# Editing a nanobody against an anti-sigma factor antagonist

The target, an anti-sigma factor antagonist: MAEEPVPDRERAGQTGGLSVATTTTDGIRVLHPTGEIDHHTCGQLRQALNELTADRPRVVVDMSRVTFMDSSGINTLIAAYKHVTAAEGWIRIAAPTVPVLRVLQLVRLDGLITCYPDLDQALAP

The starting nanobody, numbered sequentially along its chain: QVQLVESGGGLVQAGGSLRLSCAASGFASDVYVMGWYRQAPGKQRELVAAIINGFRIEYADFVKGRFTISRGNAKNTVYLQMNSLSVEDTAVYYCATVGLDAETLEIGEYWGQGTQVTVSS

Predicted structure:
């Protein structure tokens, strides 16, 4: 077992994972992930995104409480973008934290999924 | 280790064409961004063309339809076909890639060594 010494973080996928709350505002589904999005946790985000059964889905992912996101999260968001766009809807990101925004910008996903500084702006028409 | 191998640069007369190629290895999967940047002396490095997230192609405004970026058959290989070249296109052209490094398991940005394109009038 050659795992790196992991400090008190959740790199081993044991505790402090991810929770995703869902609310609806004016027909817009708002997802509220809290925690870290990685290989071990991204299934919860994927499941919440896959529950978009409405015609022309409108989705905001409020990332204000997401402290870390790796390639698993990026891939999950790309898949959601493709699904929502194919259904003639849209997906937006609200309030990404600095590390999350950095990763979105690095992979240029922020050019496909618009990032807003706060939830109110992401919900605006 | 991530390695990017570029080829295709050289000297060409104005109005001519060149084709650049880049092959990247050492990534765990298909890369998120792969494309070309250029830097002329005394200027900032600037985007030329990129394939982004496997389906979006972006070109800089100065390309104006003269260049075409495409994927090769091999994984993580791209080409830049440059037509109607002018003296203003003289620069070092760099292959750039953003992807999941197979050894570190982190997303990183990687650059080739660059290939000189010189357009003479």

All structures and outcomes here were computed, and none was confirmed by experiment.

## Y32V

The Y32V candidate was predicted to bind far worse than the starting design. In the binder's CDR1 loop, Y32 had packed against target I74, I78 and V107 and hydrogen-bonded to N75. Valine is much shorter and lacks a hydroxyl, so it probably could not span that patch. No reliable binding pose emerged, and the start remained the working design.

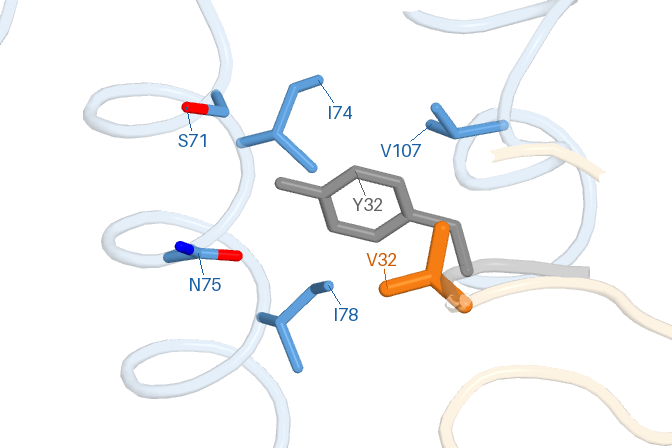
Y32V overlaid on the earlier pose, with the old side chain gray, the new one orange, and target I74, N75, I78 and V107 blue. Only one of the repeated predictions is pictured each time, with dashes for its possible hydrogen bonds; some don't hold up in repeat predictions, and the text doesn't count them.

## I107E

Next came I107E, which diminished predicted binding and was dropped. The binder's I107, in CDR3, had rested against target S71, L106 and V107. The candidate could not be placed with confidence, plausibly because a charged glutamate is costly to bury against leucine and valine.

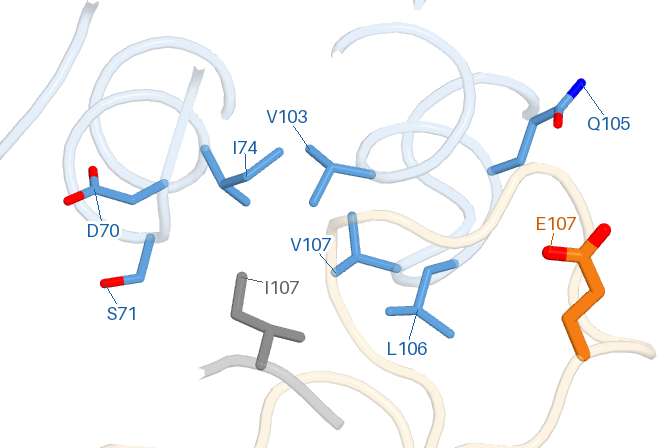
I107E overlaid on the earlier pose, near target S71, L106 and V107.

## I52D

In silico, I52D lowered affinity. The CDR2 isoleucine had packed against target R108. Aspartate might seem a natural partner for arginine, but no dependable pose supported such a pairing. Nonpolar contact with the arginine's long side chain may have mattered more, and I52 stayed.

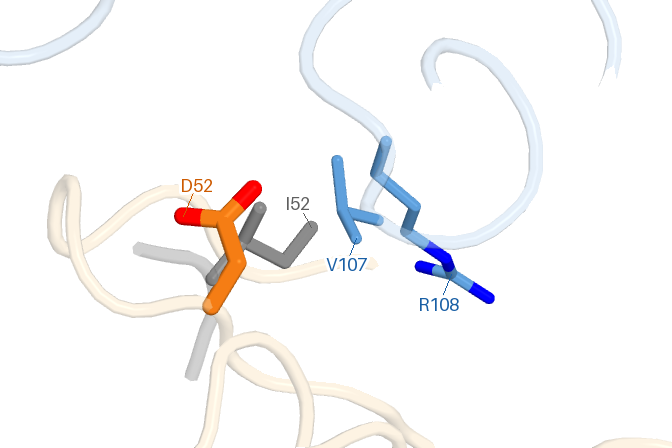
I52D beside target V107 and R108.

## V98M

After V98M, the binder was predicted to hold on far more loosely than the working design. V98, in CDR3, had sat against target L106 and V107. Methionine is also hydrophobic, but its longer, flexible chain may not have fitted there. The pose became uncertain, and the edit was discarded.

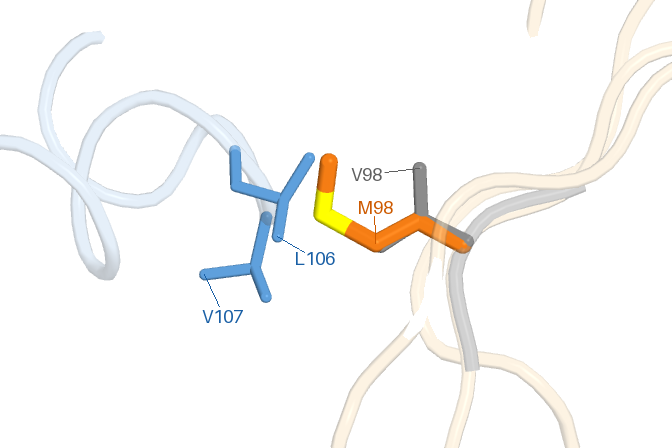
V98M overlaid on the earlier pose, beside target L106 and V107.

## N53R

For predicted binding, N53R was harmful, and it was not kept. N53, in CDR2, had touched target I78 and L112 and hydrogen-bonded to the backbone of V107. The new contacts could not be trusted, but arginine probably brought an unwelcome charge into nonpolar surroundings.

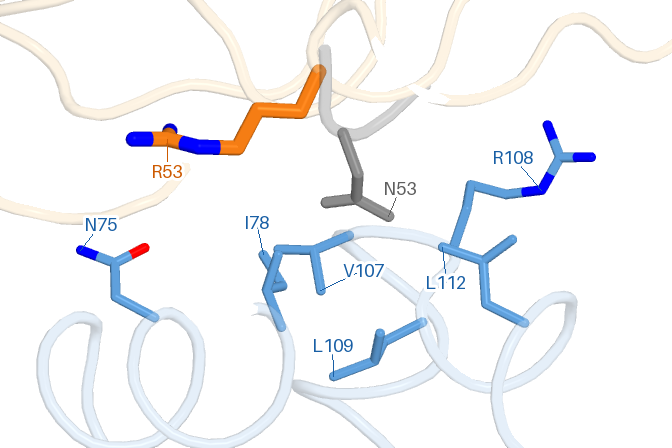
N53R among target I78, V107, L109 and L112.

## V98D

The V98D candidate was expected to bind far worse and was set aside. It had no convincing pose to replace the CDR3 valine's packing against target L106 and V107. Aspartate is close to valine in size, which pointed to charge as the likely problem.

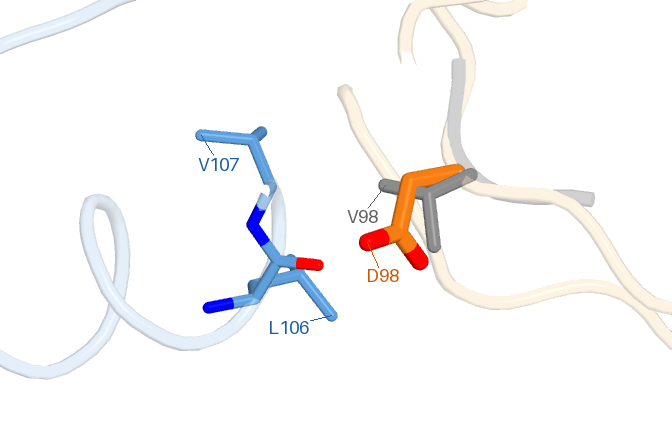
V98D overlaid on the earlier pose, facing target L106 and V107.

## E109Y

When E109Y was examined, computed binding fell sharply, so the glutamate stayed. This CDR3 residue had only grazed target L106, and the tyrosine candidate lacked a reliable pose. So marginal a contact did not explain so large a loss.

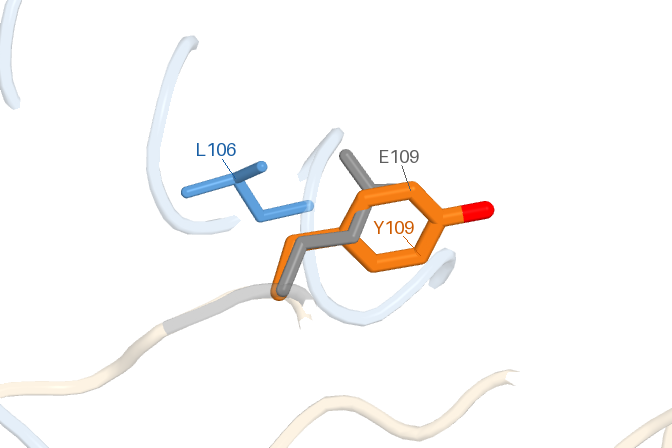
E109Y near target L106.

## I107A

In silico, I107A greatly lowered affinity and was rejected. Alanine kept this CDR3 position nonpolar but removed most of the side chain that had met target S71, L106 and V107. The binder's placement became doubtful, suggesting that the position needed bulk as well as hydrophobicity.

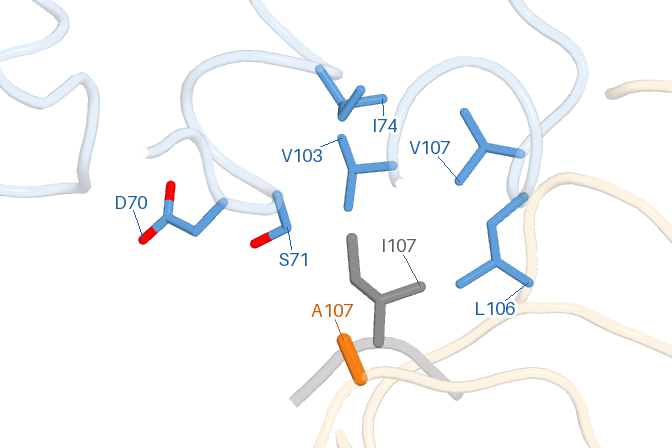
I107A overlaid on the earlier pose, near target S71, L106 and V107.

## F55I

After F55I, the binder was predicted to grip more tightly than the working design. In CDR2, F55 had packed against target Y81, K82 and L112, whereas I55 met I78 and L112. Binder Y32 also gained packing against target N75. The smaller, branched side chain may have let the loop settle more comfortably. This candidate became the working design.

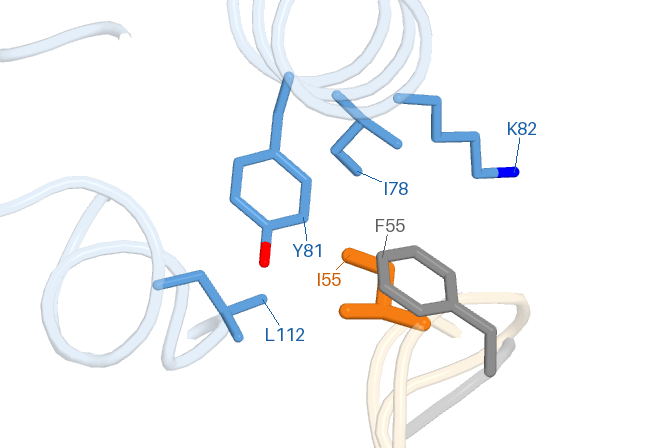
F55I with target I78, Y81, K82 and L112.

## V98D alongside I55

Tried on the new working design, V98D was very harmful to predicted binding and was dropped again. As before, no trustworthy pose emerged. The change in CDR2 evidently did not offset the likely cost of a CDR3 charge beside target L106 and V107.

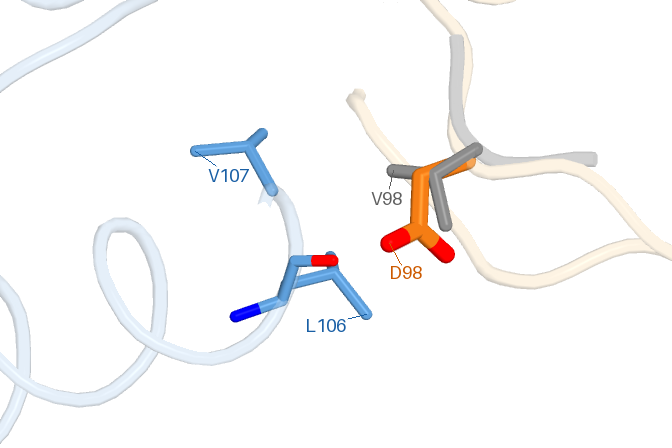
V98D overlaid on the pose of the I55 design, beside target L106 and V107.

## G54W

The G54W candidate was predicted to bind better. G54, in CDR2, had only brushed target K82, and tryptophan made no consistent target contact, although neighbouring binder N53 regained packing against target I78. Direct contacts did not explain the gain; replacing a flexible glycine may have steadied the loop. W54 joined I55 in the working design.

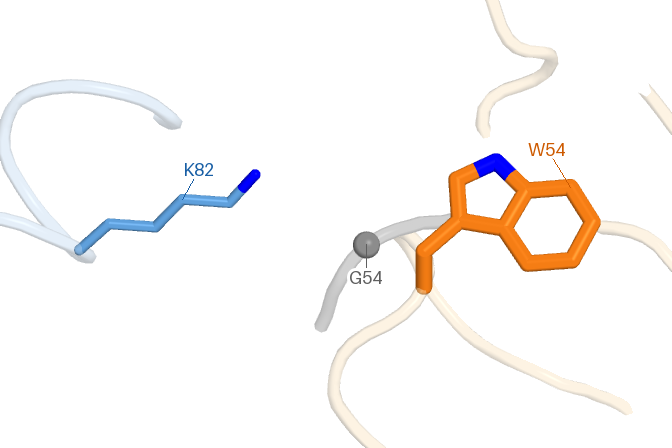
G54W near target K82.

## Y32M

Next, Y32M greatly diminished modelled binding and was discarded. No clear pose replaced the CDR1 tyrosine's contacts with target I74, N75, I78 and V107. Since valine had also fared badly, hydrophobicity alone seemed insufficient, though neither edit separated the value of the ring from that of its hydroxyl.

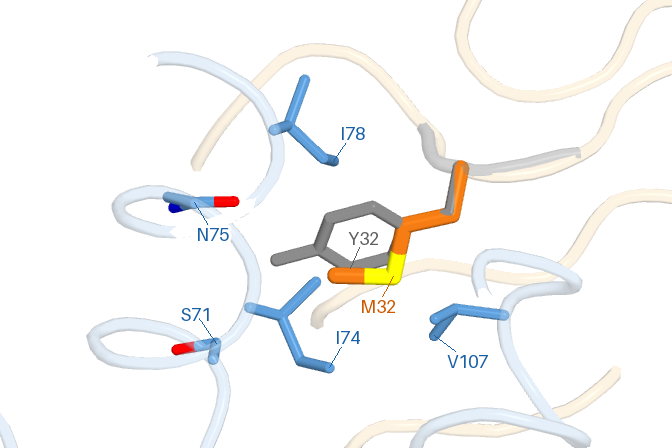
Y32M overlaid on the earlier pose, with target I74, N75, I78 and V107.

## R56L

In silico, R56L cut affinity steeply and was not adopted. R56, in CDR2, had hydrogen-bonded to the backbone of target G111 and lain against L112. Leucine could offer packing but no side-chain hydrogen bond, which may be why the candidate had no settled placement.

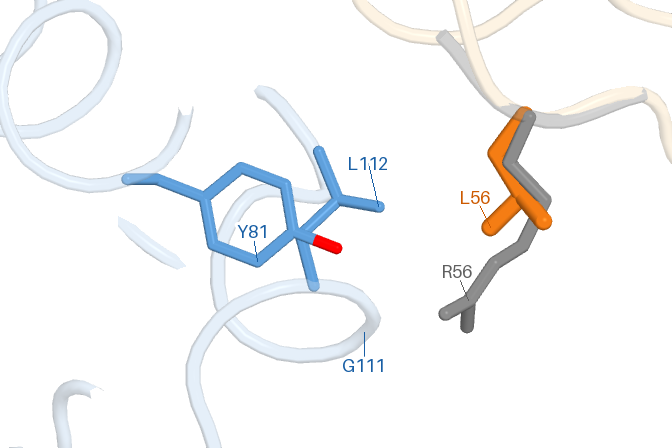
R56L overlaid on the earlier pose, near target Y81, G111 and L112.

## R56H

After R56H, the binder was expected to hold on far more loosely, and its pose was unreliable. Histidine can form hydrogen bonds, but it is shorter than arginine and mostly uncharged. It probably could not reach the target's G111 backbone while covering L112. The working design kept R56.

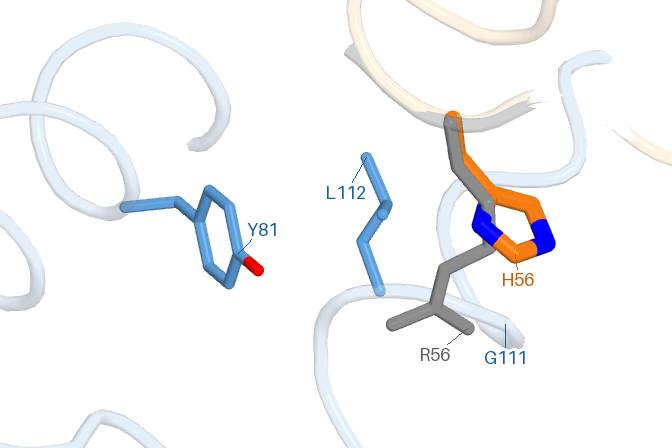
R56H overlaid on the earlier pose, near target Y81, G111 and L112.

## I55F

For predicted binding, I55F was very harmful. With W54 present, I55 had packed against target Y81, K82 and L112, while the restored phenylalanine met only Y81. This supported the inference that a compact side chain suited this CDR2 position better than a ring, and I55 stayed.

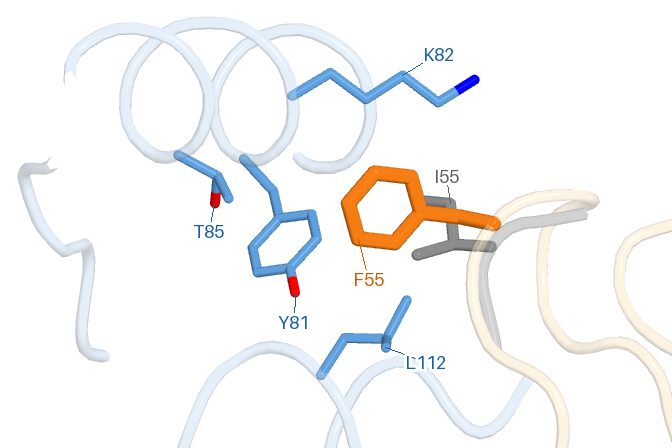
I55F with target Y81, K82, T85 and L112.

## N53F

The N53F candidate was predicted to bind better and became the working design. Phenylalanine gave up the hydrogen bond to the target's V107 backbone, kept contact with I78 and L112, and added packing against I74, V107 and L109. Binder Y32 lost its contact with target I78. Fuller coverage of this hydrophobic patch by CDR2 apparently outweighed both losses.

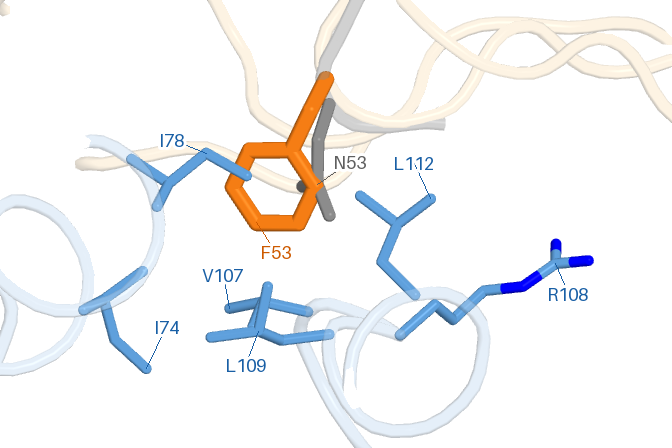
N53F among target I74, I78, V107, L109 and L112.

## F55I, G54W and N53F together

The best design carried these three CDR2 edits, had a confidently modelled interface, and was predicted to bind far better than the start.

Its sequence: QVQLVESGGGLVQAGGSLRLSCAASGFASDVYVMGWYRQAPGKQRELVAAIIFWIRIEYADFVKGRFTISRGNAKNTVYLQMNSLSVEDTAVYYCATVGLDAETLEIGEYWGQGTQVTVSS

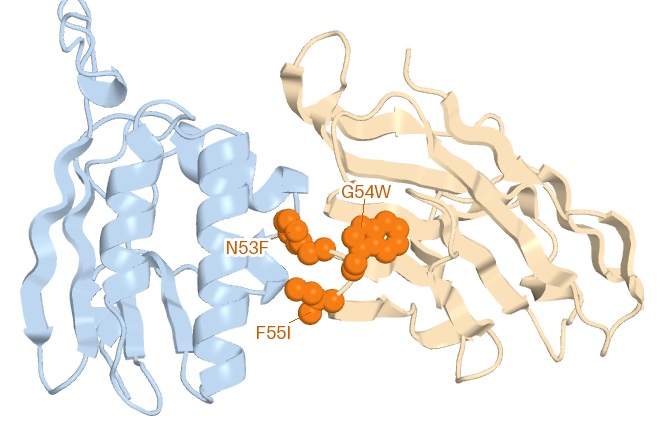
The final complex, with the target pale blue, the binder pale orange, and the side chains from N53F, G54W and F55I as orange spheres.

## What this target wants from a binder

The predictions favored nonpolar coverage of the target's helical surface around I74, I78, L106, V107, L109 and L112. On the binder, that meant tyrosine at 32, phenylalanine at 53, a compact valine at 98 and the bulkier isoleucine at 107. Isoleucine was also preferred at 55, beside target Y81 and K82.

Polar contacts complemented this packing. Binder R56 reached the target's G111 backbone, while target R108 lay against binder V33 and I52 and formed a salt bridge with E58. V33 and E58 were never edited, nor was L100, which touched target S71, so their importance remained untested. Binder W54 and E109 were favored for reasons their contacts did not reveal.

The predictions argued against adding charge at binder positions 52, 53, 98 or 107, shrinking 107, lengthening 98, and replacing Y32 or R56 with side chains unlikely to match their reach and contacts.